Sequence variants of a minibinder against YtfE

The target is the iron-sulfur cluster repair protein YtfE from Escherichia coli.

Target sequence: MAYRDQPLGELALSIPRASALFRKYDMDYCCGGKQTLARAAARKELDVEVIEAELAKLAEQPIEKDWRSAPLAEIIDHIIVRYHDRHREQLPELILQATKVERVHADKPSVPKGLTKYLTMLHEELSSHMMKEEQILFPMIKQGMGSQAMGPISVMESEHDEAGELLEVIKHTTNNVTPPPEACTTWKAMYNGINELIDDLMDHISLENNVLFPRALAGE

Starting binder sequence: QTESQRLFDAIWGVFALDYARASARKQLGSREAERAEARKHRQGDLDLLKRLARQLRRATREERARQ

Here is the predicted structure of the unmutated complex.
């Protein structure tokens, strides 16, 4: 099957670094992972042949881990350690940095006004979200009750959509996370950390939406 | 209906309630009094979910031990 006809979510899981390529093109491989590459490229007014050539080059290397075939318990443990725990470490620091940047640079037109508020909202929503997954949904899946969890999974997927919307607000607030020429070291470090958070959160949501939740609902 | 199934249904109800309250909070916008009340209700819902989850895990273990 040609890449253009494959879902973004499948390509992101099967081709090494495809998720990074999709982020470069602002393609939603996590919440919108069911859309085909052709549709996503058309929506962004991009030449799908160019993207297919880039994917073919990435595919010359084997993927390190095919999560599509890994046991669900292994996927869950990876999500907690690699993503949930990392988000918990990153967000408080980013909020402190944003508070400082907004205070110190309040007089500059380039200051990311409102960023502290948006990061605080994200932190609150993700903390609640991850608690529900870790305390309730993930144990249900590990116990083989995933096929009964359509309601909770639907809520988690809706919360992923809302997190994505908040990430777009954060991107807009920060001029696509681009530090201005006058940015101090703290400001630049904060934007690097925000980029890491965005990349991690998109991969986190992709693994849940495109692999864990569908396989759990299917009775694995 | 088993104890674990009853607890699961209660948990699902609280999930749905938490989501509905979060959606209503977004509709109300930025008024501080409304946001403060929404935060209080959400914290209560999350505390309830934690308690129900502990009960569900215990009930599940006990039901498996009886089989």

All structures and outcomes here are inferred from computational predictions, and none is measured.

1. Y19K/R31F lowers predicted affinity, so the starting binder remains the parent sequence, the best design so far. Tyr19, in the binder's first helix, lies against target Val155, Ser158 and Glu159, while Arg31, in its second, has no stable partner. The variant cannot be placed reliably on the target, so its contacts offer no explanation.

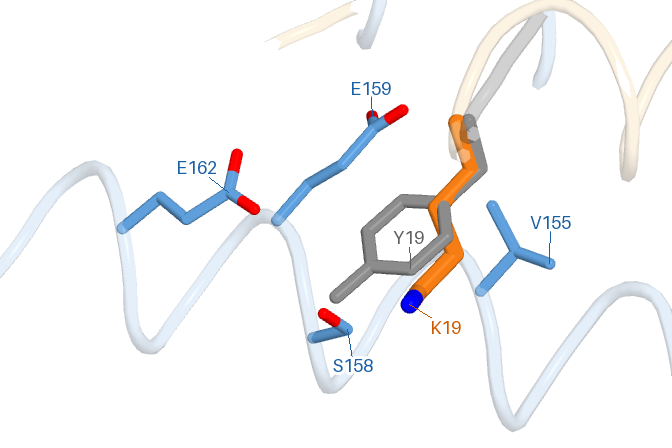
Y19K is shown with target Val155, Ser158, Glu159 and Glu162, with the old side chain gray, the new one orange and target residues blue. Dashes in these pictures mark polar contacts in a single prediction; some don't hold up in repeat predictions, and the text doesn't count them.

2. S23Y/T60M is predicted to be harmless but no help, and is not kept. Binder Ser23, in the first helix, only grazes target Glu162, as Thr60 in the second grazes target Gln143. Such marginal positions may have little to lose, although the variant's placement is uncertain.

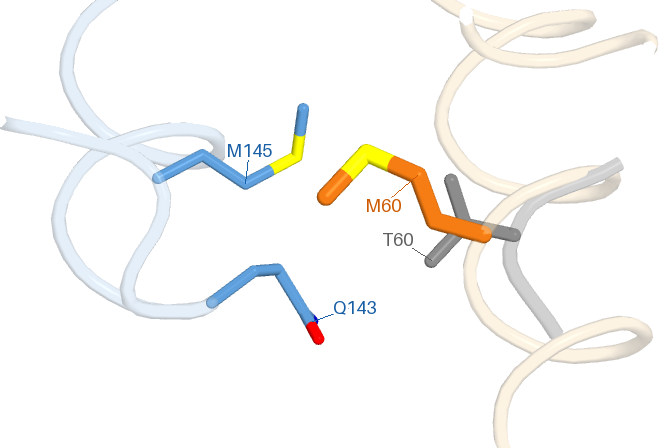
T60M is shown with target Gln143 and Met145.

3. With W12M/D18E/S23Q, all in the first helix, predicted affinity rises sharply, and the variant becomes the parent sequence. Binder Trp12 rests on target Gly151, Pro152 and Val155, whereas the flexible Met12 meets Met140 and Pro152. Binder Glu18 keeps the aspartate's salt bridge to target Lys132 and also reaches Val155, while binder Gln23 has no lasting contact. The whole binder shifts, its Arg25 and Lys26 pairing with target Glu162 and Asp161. This reseating may underlie the gain, but no single mutation can be credited.

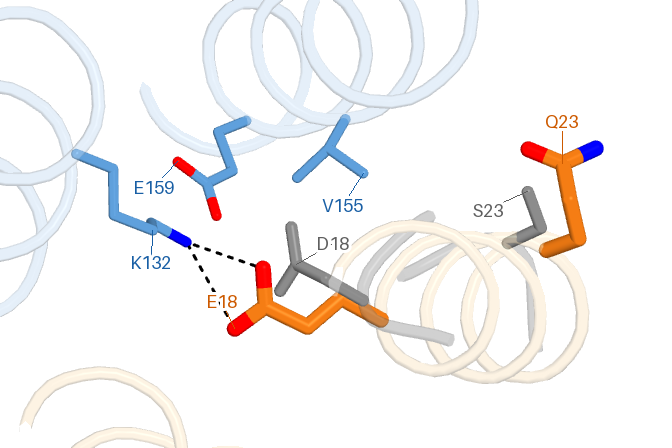
D18E and S23Q are shown with target Lys132, Val155 and Glu159, with the old binder superposed on the new pose.

4. The calculation strongly disfavors F15E/R35N, which is discarded. Binder Phe15, in the first helix, sits among target Lys132, Ile136, Pro152 and Val155. Arg35, in the binder's second helix, forms salt bridges with target Glu125 and Glu165. No dependable complex emerges for the variant. A charge on the largely nonpolar patch around position 15 is a plausible cost, though the salt bridges are given up too.

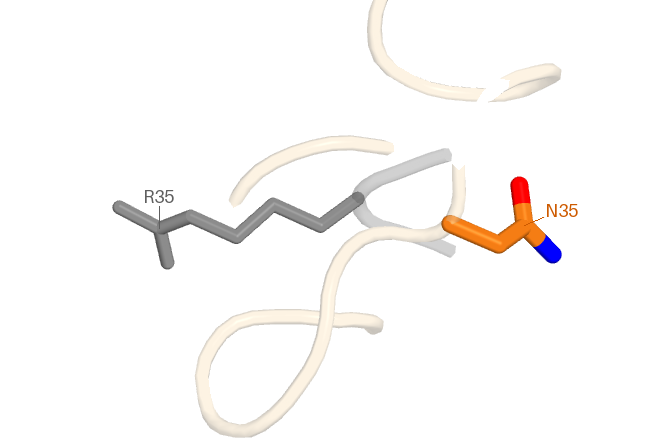
R35N is shown with the old binder superposed on the new pose, and no target residue is near enough to draw.

5. F8V/S30K/L49Q is predicted to be very damaging, and the parent sequence stands. Binder Phe8 contacts target Met140 and Met145, binder Leu49 contacts target Lys132 and Ile136, and Ser30 in the binder's loop just brushes target Glu165. The variant has no trustworthy placement. Losing nonpolar surface from both helices could account for the fall.

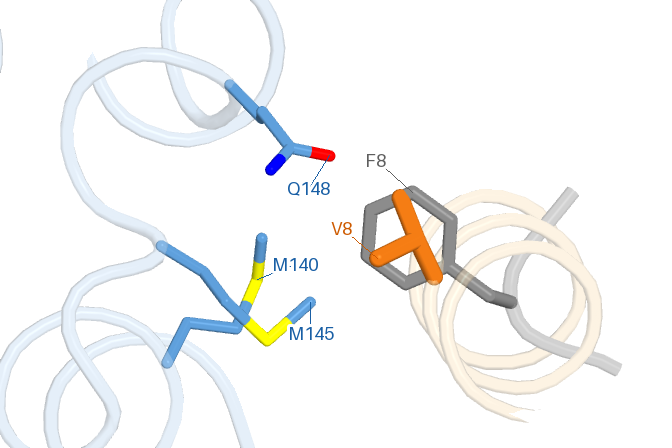
F8V is shown with target Met140, Met145 and Gln148.

6. E18Q/R39K is predicted to be advantageous and is carried forward. Binder Glu18 pairs with target Lys132 but also lies near the negative Glu159. Neutral Gln18 hydrogen-bonds to that lysine and still touches target Val155, presumably keeping the fit without the repulsion. In the binder's second helix, Lys39 preserves the arginine's salt bridge to target Glu124.

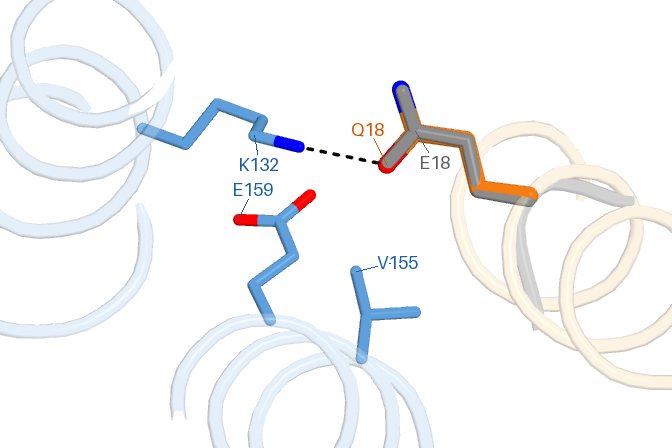
E18Q is shown with target Lys132, Val155 and Glu159.

7. R35A/K39R leaves predicted affinity about level and is not adopted. Binder Ala35 touches target Met121 in place of the arginine's contacts with Glu125, Glu162 and Leu166. Binder Arg31 takes over the salt bridge to Glu125, perhaps compensating. Restoring binder Arg39 keeps the link to target Glu124, and the level result hints that E18Q matters more than R39K in trial 6.

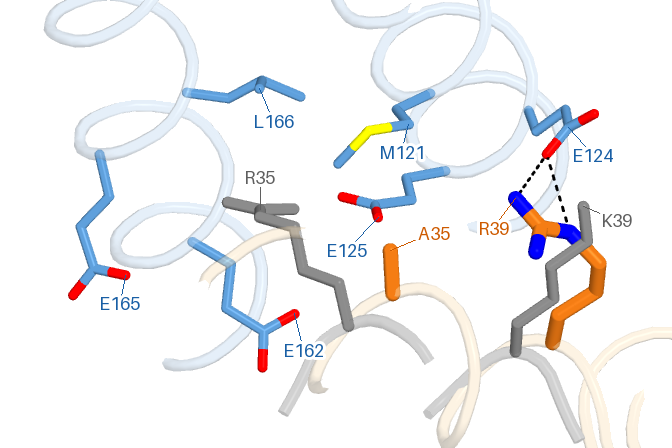
R35A and K39R are shown with target Met121, Glu124, Glu125, Glu162, Glu165 and Leu166.

8. Y19I/R35A is predicted to be tolerated, with no gain to displace the parent sequence. Binder Ile19 covers target Ser154 and Val155 as tyrosine does, suggesting that the ring is dispensable. Binder Ala35 again meets target Met121, and binder Arg31 again switches from target Glu165 to Glu125.

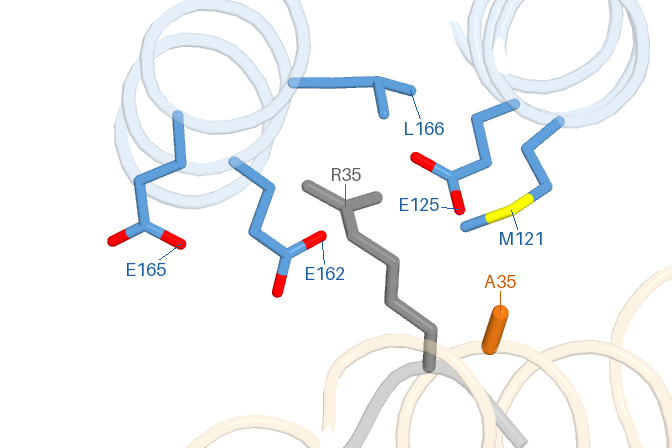
R35A is shown with target Met121, Glu125, Glu162, Glu165 and Leu166.

9. With L49W/A53L, predicted affinity falls steeply, and neither mutation is kept. Both positions, in the binder's second helix, already touch target Ile136. The larger side chains add target Gln135, and the tryptophan also reaches Met131. However, binder Gln18 loses target Lys132 and Val155, and binder Arg25 loses target Glu162. Extra bulk on one helix apparently disturbs the seating of the other.

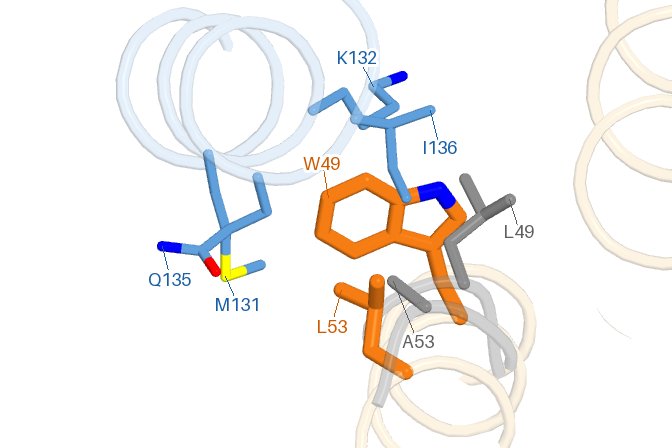
L49W and A53L are shown with target Met131, Lys132, Gln135 and Ile136.

10. F15Y/R35F/K39H is heavily disfavored by the calculation and set aside. Binder Tyr15 trades target Lys132 for Gly151. Binder Phe35 lies on target Met121, Glu162 and Glu165, and binder His39 hydrogen-bonds to target Glu124 and Glu125, each giving up a salt bridge. The tyrosine hydroxyl may suit its nonpolar surroundings poorly, consistent with trial 4, but both trials also alter position 35.

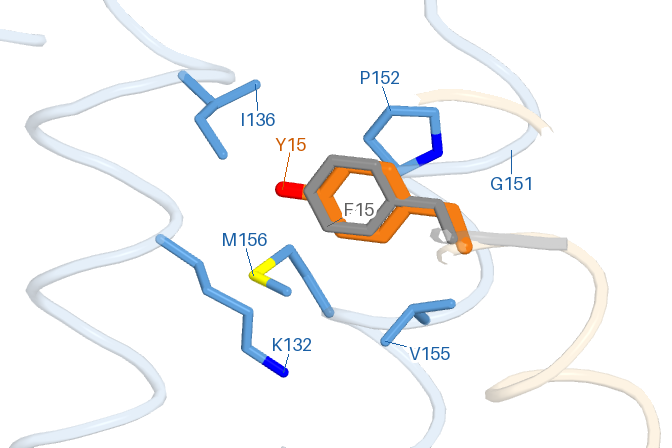
F15Y is shown with target Lys132, Ile136, Gly151, Pro152, Val155 and Met156.

11. R31V/R35H is predicted to be slightly helpful and gives the new parent sequence. Binder Val31 exchanges a salt bridge to target Glu165 for packing against Tyr118, Met121, Glu165, Leu166 and Val169, a mostly nonpolar surface suited to valine. Binder His35 hydrogen-bonds to target Glu124 and Glu125, and binder Glu32 gains target Lys117 and Tyr118. Binder positions 35 and 42 both lose salt bridges to Glu125, which may limit the gain.

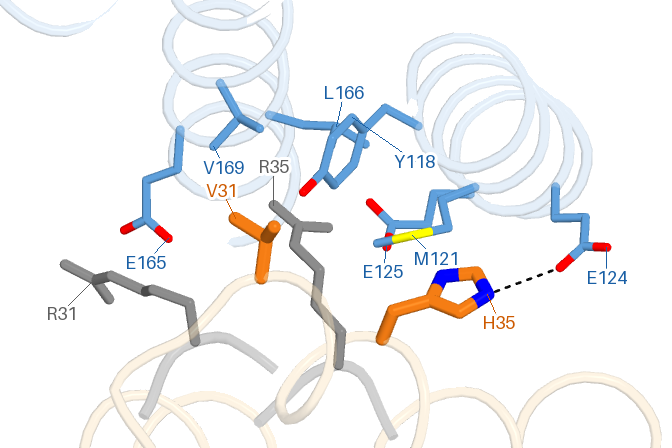
R31V and R35H are shown with target Tyr118, Met121, Glu124, Glu125, Glu165, Leu166 and Val169.

12. E32W/L46Y/L49M, all in the second helix, is predicted to be harmful and is dropped. Binder Trp32 lies against target Tyr118, Met121 and Val169 but forfeits the glutamate's salt bridge to Lys117 and hydrogen bond to Tyr118. Binder Tyr46 adds target Ser128, while binder Met49 loses target Ile136. The new packing seemingly fails to repay these losses.

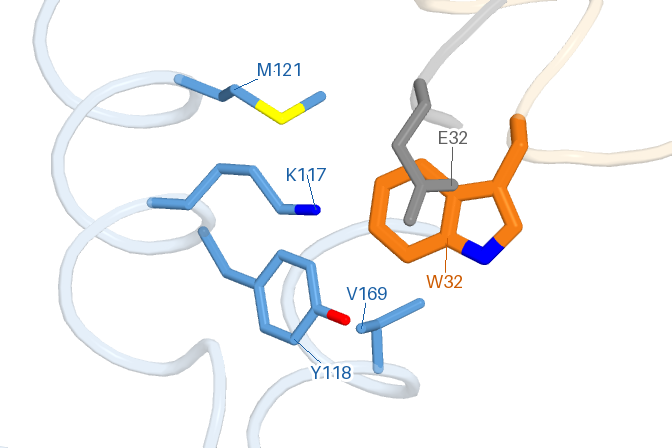
E32W is shown with target Lys117, Tyr118, Met121 and Val169.

13. The calculation is indifferent to A20R/R42I/K50L, so the parent sequence stays. Binder position 20 has no steady partner before or after. Binder Ile42 only skims target Ser128, on which the arginine rests, and binder Leu50 meets target Gln135 instead of Met131. These side chains appear to be secondary.

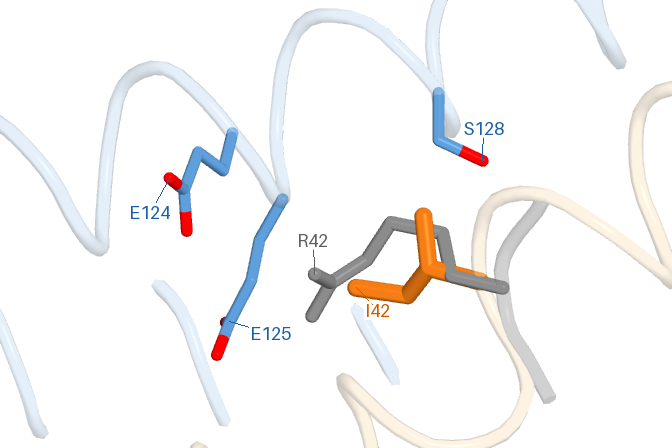
R42I is shown with target Glu124, Glu125 and Ser128.

14. S30D/E34R/K39E is predicted to be neutral and is not retained. Binder Arg34 turns a close approach of like charges into a salt bridge with target Glu165, while binder Glu39 does the reverse at target Glu124. Position 30, in the binder's loop, still lacks a stable contact. The two charge reversals may cancel, or each may matter little.

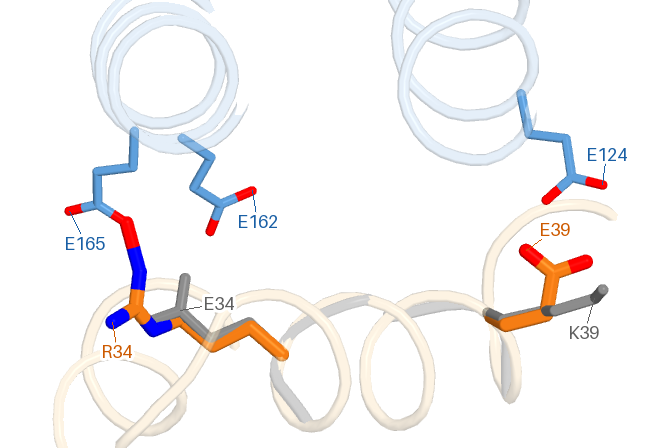
E34R and K39E are shown with target Glu124, Glu162 and Glu165.

15. With Q18N/E32V, predicted affinity falls, leaving the parent sequence in place. The shorter binder Asn18 still touches target Val155 but loses the hydrogen bond to Lys132. Binder Val32 contacts target Tyr118 and Val169 without the glutamate's polar bonds, and its neighbor Val31 loses much of its nonpolar patch. Either mutation could be responsible.

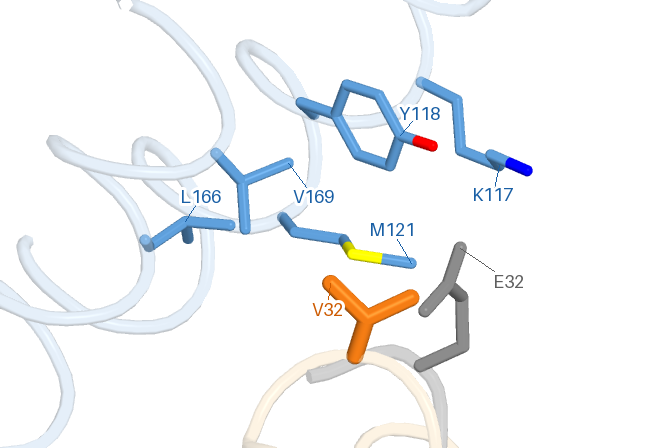
E32V is shown with target Lys117, Tyr118, Met121, Leu166 and Val169.

16. Y19A/V31W/K50Q is predicted to be tolerated, without benefit, and is not kept. Binder Ala19 and Gln50 retain only faint contacts, at target Ser154 and Val155 and at Met131 and Gln135, respectively. Binder Trp31 covers most of the valine's patch, while binder Glu32 loses its bonds to target Lys117 and Tyr118. Position 31 thus seems to accept a large ring, and the Glu32 bonds may not be essential.

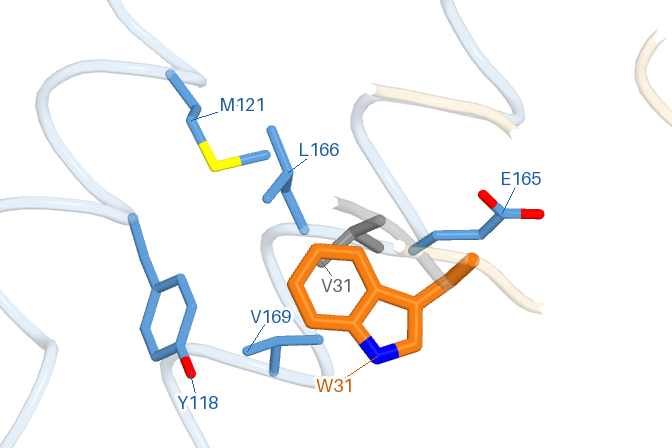
V31W is shown with target Tyr118, Met121, Glu165, Leu166 and Val169.

The best design overall comes from trial 11. It differs from the start by W12M/D18Q/S23Q/R31V/R35H/R39K and has a confidently modelled interface and far higher predicted affinity.

Final binder sequence: QTESQRLFDAIMGVFALQYARAQARKQLGSVEAEHAEAKKHRQGDLDLLKRLARQLRRATREERARQ

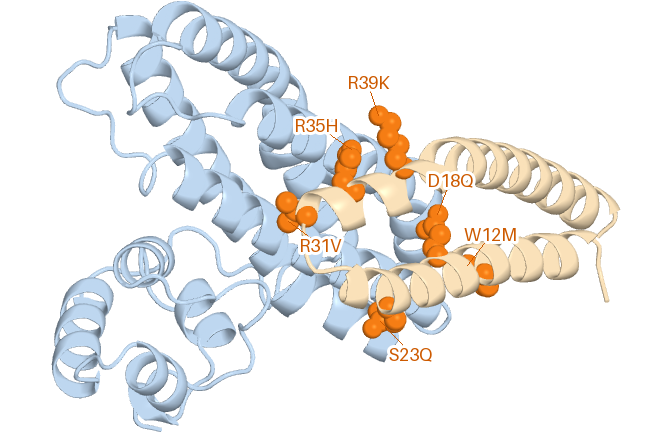
The final complex is shown with the target pale blue, the binder pale orange and side chains that differ from the start as orange spheres.

Against this target, the predictions favor a nonpolar core of binder Phe8, Met12, Phe15 and Leu49 over target Ile136, Met140, Met145, Pro152 and Val155. Beside it, they prefer glutamine at binder position 18, long enough to reach target Lys132 and uncharged near Glu159. At a second patch, they favor a nonpolar binder residue 31 against target Tyr118, Met121, Leu166 and Val169, together with binder His35 facing target Glu124 and Glu125 and binder Glu32 facing target Lys117. Binder positions 19, 42 and 50 appear more forgiving.

The predictions disfavor variants that put a charge or hydroxyl at binder position 15, strip nonpolar surface from positions 8 and 49, crowd positions 49 and 53, or make position 32 nonpolar. Because every trial combines mutations, these preferences are firmer for the combinations than for any one residue.